The starting design is a 71-residue minibinder that lays two helices against 7,8-dihydroneopterin aldolase from Commensalibacter. All structures and binding effects here are computed predictions, and experiments might show something different.

Target: MNFSLVWSGHYDIPLRRIFIRDLILMARIGVYDFEQENTQRIQLNISIGIPEEKGVGPDILSRTVSYADIVDDVKDTVLQTHFHLVETLAETLADRILKDKRIQVVRVMIEKLDIIPETAGVGVEIERWNR

Starting binder: SPEVERLLALFAKKVAGHFALFAQMAPGMSGEERRRELKSIFNWIDAMLPHLAEAAENILRRERRRRGLHQ

Co-folded model of the target and the binder:
Amino acid sequence: MNFSLVWSGHYDIPLRRIFIRDLILMARIGVYDFEQENTQRIQLNISIGIPEEKGVGPDILSRTVSYADIVDDVKDTVLQTHFHLVETLAETLADRILKDKRIQVVRVMIEKLDIIPETAGVGVEIERWNR
Amino acid sequence: SPEVERLLALFAKKVAGHFALFAQMAPGMSGEERRRELKSIFNWIDAMLPHLAEAAENILRRERRRRGLHQ
């Protein structure tokens, strides 16, 4: 599966991409009877764009966005709420991630891996800009 | 039928994926949580079996129509 690396919007400065690829979690998500009573596997792919600067910056954590912190926030969000729609989960994650104002753009893709057995997965992908 | 074989292989891979993820998460679970999550995997299998059977039957029906107008 190809995950697009090109941002859909226009931007004035170059961005670096920080990404989380193929994070698989058990989630309570969906509205069907099976989904109300059971967890299911979802797969998340998240990319964020932050301003790219020339040269080698200081080797300190505070100058960058931690992908580990994003993973923890995603896990907490998925654990704490039963979302009815994958769209709502994606929108919620994008809003939470964009609270860090260094982040100019986030792309979130979420797939249900198991609900339609003929497919490898079904889902949604959104892109949100911090403005 | 090669299409039916691909359908079953995909399902088998999903079953394996469920148990692999369960094994990864189980050390952090209580005994009650483990039982609940295992039950959820088997509930999913049971829910999907009729879908899988119907999908396989549809494949075989389409293959018969393509082969001949004499059946």

On the binder's first helix, L7, L10, K14 and H18 follow the target loop from L113 to T119, while L21 and M25 meet target M26 on a strand. On the second, E37, S40 and N43 face target N38 and T39, and W44 lies against target F34 and D114. Each design is compared with the parent, the best so far.

Is K14Y likely to hurt the interaction? Binder K14 hydrogen-bonds to the backbone of target L113 and T119.

Result: Yes, it is predicted to hurt badly. No reliable pose emerges, but a bulky ring plausibly cannot reproduce lysine's bonds to the loop.

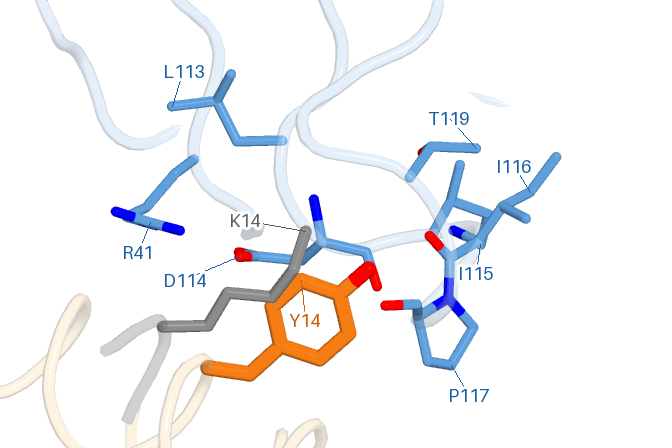
K14Y, with the old side chain in gray, the new one in orange, and target residues including L113, D114 and T119 in blue. Only one of the repeated predictions is pictured each time, with dashes for its possible hydrogen bonds; the discussion ignores those that don't recur across predictions.

If only improved binding counts, does K14D qualify? It replaces the same loop-binding lysine with a short, acidic residue.

Result: It doesn't; predicted binding goes down. The pose is uncertain, though aspartate cannot donate lysine's hydrogen bonds and may be repelled by target D114.

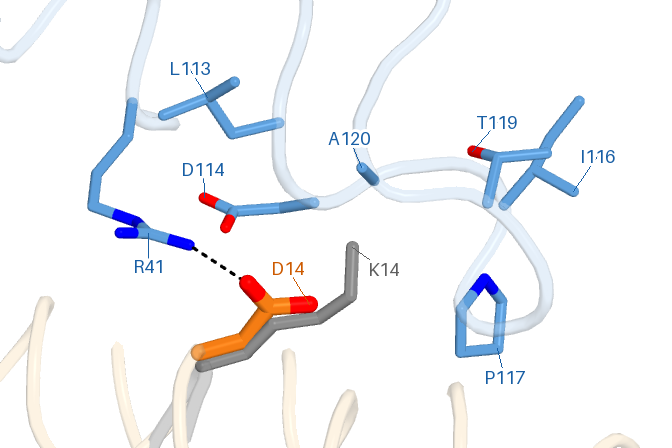
K14D beside target L113, D114 and T119.

Would you expect K14G, which removes the side chain reaching target L113 and T119, to loosen the binder's hold?

Result: Yes, the modelled hold loosens, and the binder cannot be placed with confidence. Glycine offers the loop nothing and may also weaken the helix.

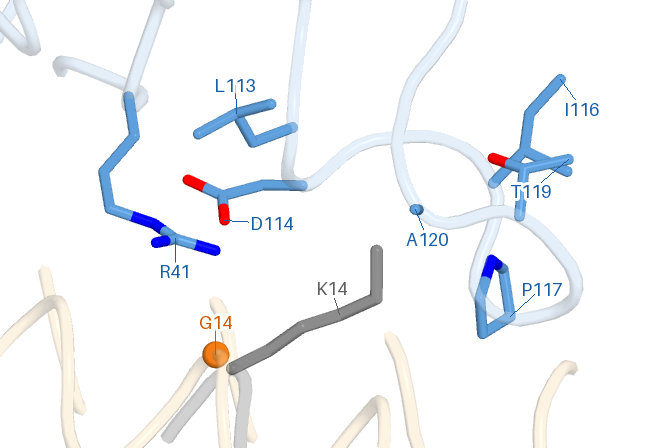
K14G near target L113, I116 and T119.

Does K14Q+W44L represent an improvement? Besides the lysine, it changes binder W44, which touches target F34 and D114 and hydrogen-bonds to the D114 backbone.

Result: No, it is a large predicted regression, with no dependable pose. Losing the charge, the broad indole ring or both could be responsible.

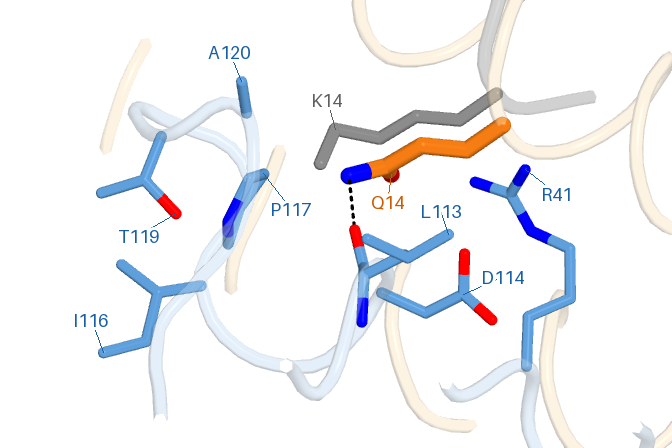
The K14Q mutation with target L113, D114 and T119.

How does K14L change affinity? Here a hydrophobic side chain takes over from the amine bonded to the target loop.

Result: Predicted affinity falls sharply. The placement is again unreliable, but leucine, like the other replacements, lacks the long reach and positive tip that this site appears to need.

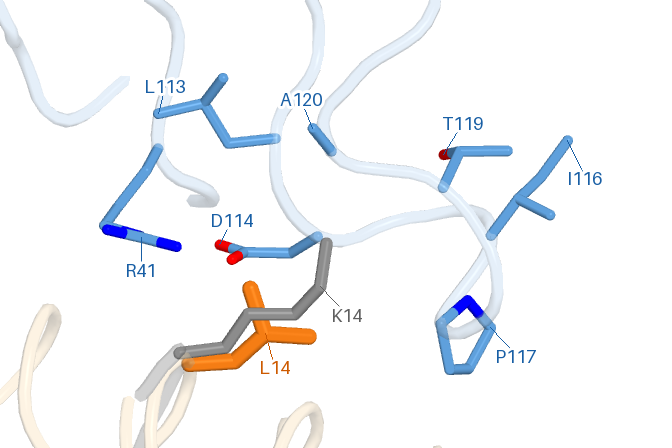
K14L alongside target L113, I116 and T119.

Is K14Q+E37T likely to hurt the interaction? The lysine bonds to the target loop, and binder E37 hydrogen-bonds to target T39.

Result: Yes, it is expected to hurt. There is no trustworthy pose, and the mutations cannot be separated, although the loss fits the pattern at position 14.

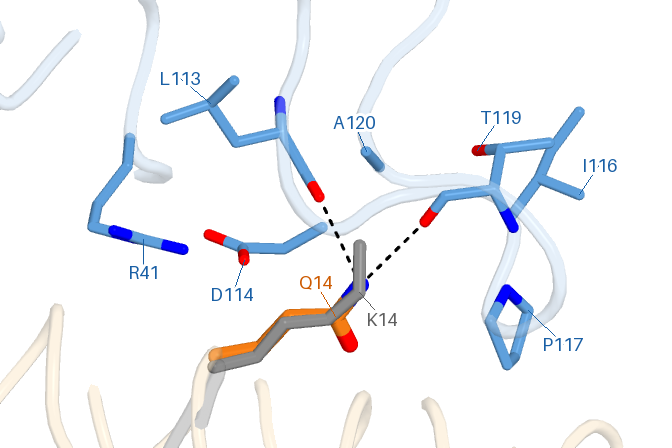
K14Q shown against target L113, D114 and T119.

Does F11H+H51R qualify as a gain in binding? Binder F11, on the first helix, has no consistent target contact, and H51, on the second, only grazes target P117.

Result: It qualifies; predicted binding goes up, and this design becomes the parent. H11 still lacks a steady partner, and R51 still only brushes P117. Binder L7 gains contact with P117 while M48 loses it. These contacts do not clearly explain the gain, and neither mutation can be credited alone.

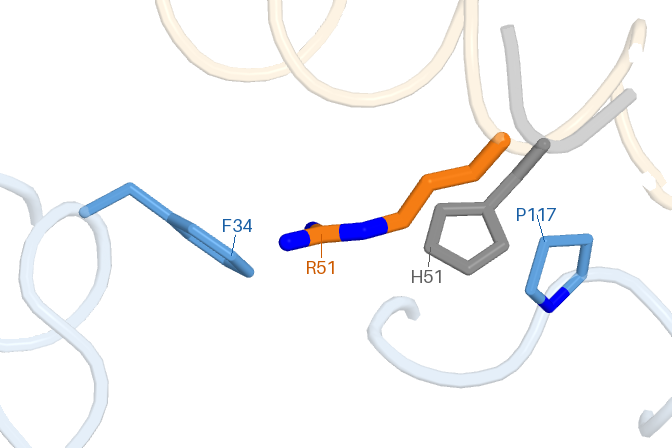
H51R with target F34 and P117.

Would you expect S40N to loosen the hold? In the parent, binder S40 hydrogen-bonds to both the backbone and the side chain of target T39.

Result: No, the computed hold is about the same, and the parent keeps serine. N40 loses the backbone bond but retains the side-chain one, which may be enough.

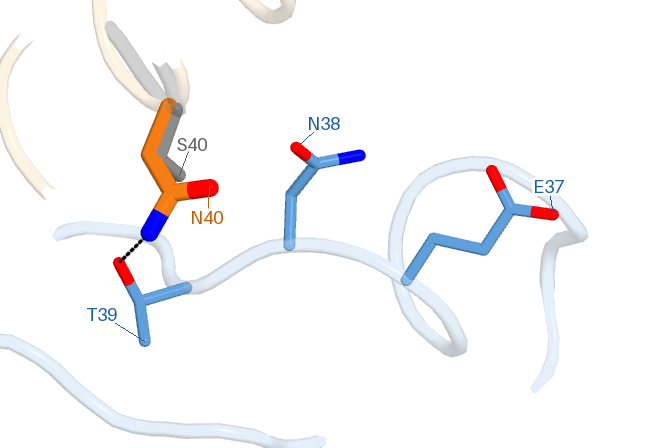
S40N facing target E37, N38 and T39.

Does L21V+A55K improve binding? Binder L21 rests against target M26 and R41, and A55 against target E118.

Result: No, the prediction is a regression. V21 keeps M26 but loses R41. K55 forms a salt bridge with E118, and binder L10, K14 and R51 gain loop contacts. Shortening residue 21 may outweigh these additions, though either mutation could be at fault.

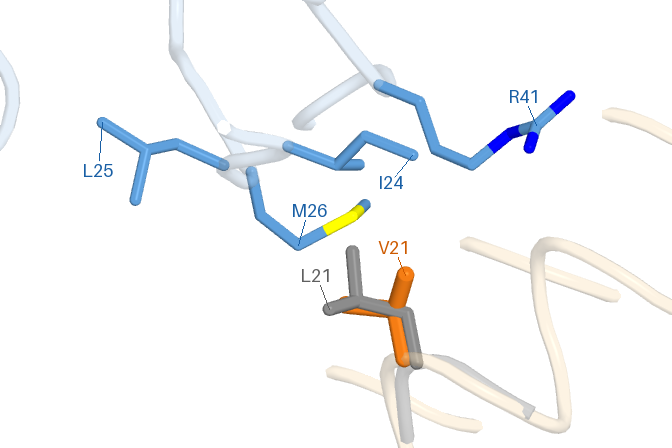
L21V beside target I24, L25, M26 and R41.

How does L21A+R51K change affinity? It trims the leucine lying on target M26 and R41 and replaces the arginine skimming target P117.

Result: It lowers predicted affinity. A21 hardly reaches M26, and K51 settles against P117 while binder L7 loses it. Lost packing at position 21 is again a suspect, but is not isolated.

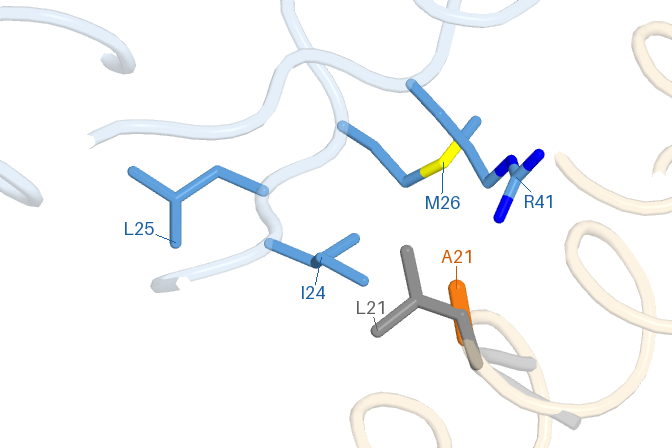
L21A near target I24, L25, M26 and R41.

Is L10S likely to hurt the interaction? Binder L10 sits against target T119 and A120.

Result: Yes, the modelled interaction suffers. S10 only brushes target P117, and binder W44 loses its backbone bond to D114, although M48 and R51 gain loop contacts. A small polar residue probably covers the loop less well than leucine.

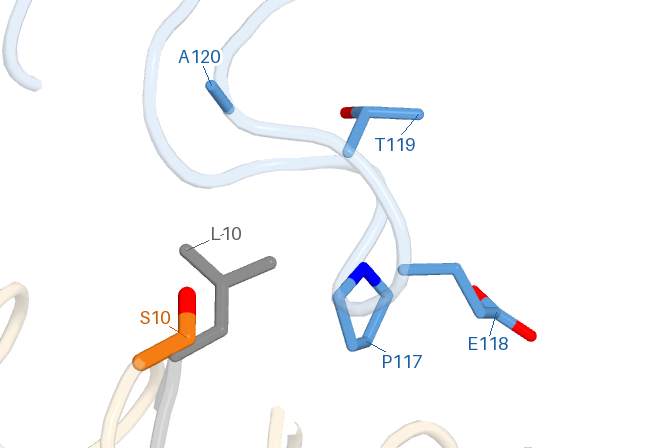
L10S with target P117, E118, T119 and A120.

Does H18N make the cut for improved binding? Binder H18 contacts target R41 and D114, hydrogen-bonding to the latter.

Result: It does; predicted binding rises, and H18N joins the parent. N18 keeps the R41 contact and the D114 bond, and binder M48 regains target P117. The smaller amide may supply the same bond with less crowding.

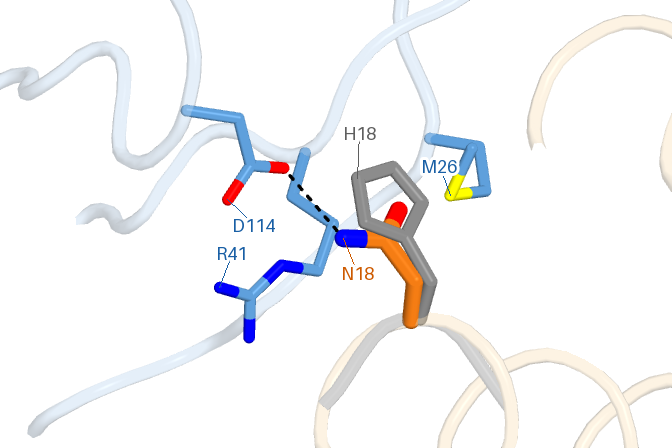
H18N among target M26, R41 and D114.

Would you expect N43G+M48Q to loosen the hold? Binder N43 touches and hydrogen-bonds to target N38, while M48 leans on target P117.

Result: Yes, the predicted hold loosens. Both new residues make only glancing contacts. Binder S40 gains a bond to T39 and A47 meets F34, but K14 loses its bond to L113. A polar glutamine may be a poor partner for the nonpolar proline ring.

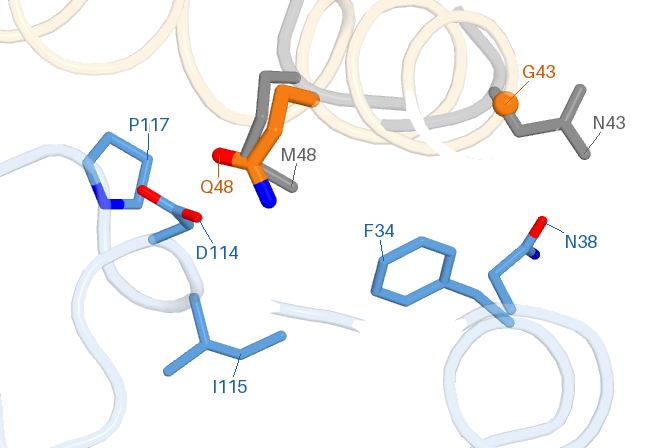
N43G+M48Q with target F34, N38, I115 and P117.

Does L10A+E37S represent an improvement? Binder L10 covers target T119 and A120, and binder E37 touches and hydrogen-bonds to target T39.

Result: No, computed binding regresses. Neither shorter residue keeps a steady contact, and a new bond from binder S40 to target N38 apparently fails to compensate.

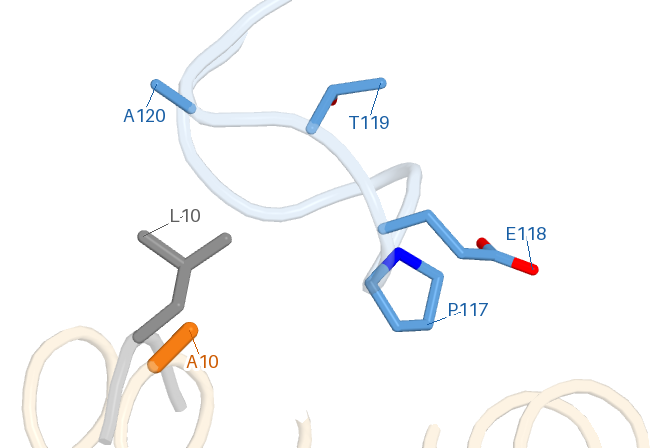
L10A beside target P117, T119 and A120.

How does N43G alone change affinity? It removes the binder side chain bonded to target N38, this time leaving M48 in place.

Result: It raises predicted affinity and is carried forward. G43 scarcely meets N38, but binder W44 gains contact with target E35 and Q40, and S40 adds a bond to T39. The backbone bonds from K14 to L113 and from W44 to D114 are lost. Removing the side chain may let the helix settle more favorably. Since the parent is the same, this also points to M48Q as the liability in the earlier pair.

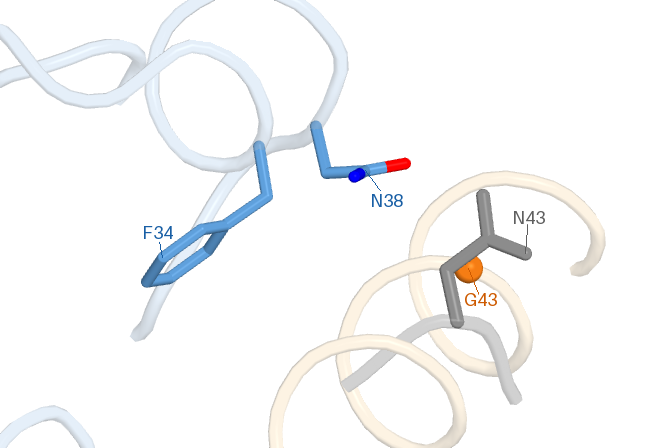
N43G near target F34 and N38.

Is R51T likely to hurt the interaction? In the current parent, binder R51 lies against target F34.

Result: Yes, it is predicted to hurt greatly. T51 contacts target P117 instead, and binder W44 loses target E35, Q40 and I115. Arginine's long side chain may help hold the helix where the tryptophan fits best.

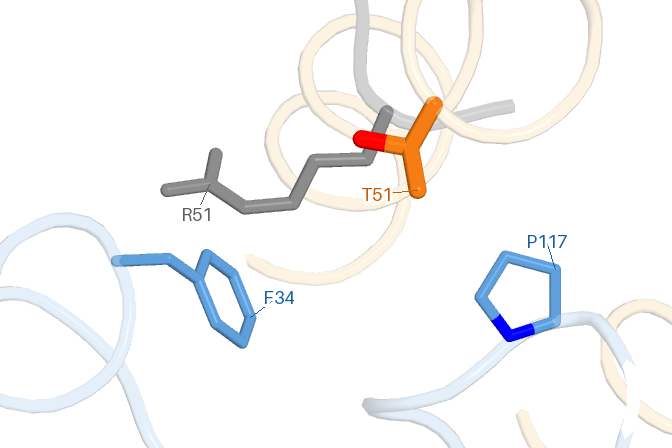
R51T with target F34 and P117.

The best design overall is F11H+H18N+N43G+H51R, which has a confident pose and is predicted to bind far better than the start.

Final binder: SPEVERLLALHAKKVAGNFALFAQMAPGMSGEERRRELKSIFGWIDAMLPRLAEAAENILRRERRRRGLHQ

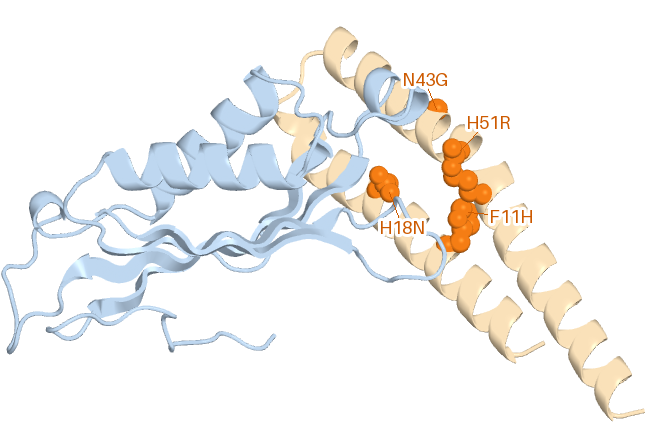
The final complex, with the target in pale blue, the binder in pale orange and the side chains that differ from the start as orange spheres.

So what does this target want from a binder? The predictions most clearly favor lysine at binder position 14, which in the final design bonds to the backbone of target I116 and T119. Along the same helix, they favor leucine at 10 and a compact hydrogen-bond donor, asparagine, at 18 for target D114. Leucine also seems preferred at 21, against target I24, L25, M26 and R41, though that evidence comes from paired mutations.

On the second helix, the predictions favor large side chains around target F34: tryptophan at 44, nonpolar methionine at 48 and arginine at 51. Glycine suits 43, while polar residues at 37 and 40 bond to target T39. The individual contributions of binder W44 and E37 remain untested.

They argue against replacing K14, shrinking L10 or L21, and placing glutamine at 48 or threonine at 51. An added salt bridge does not guarantee better predicted binding, and a hydrogen bond can be worth giving up when the surrounding fit improves.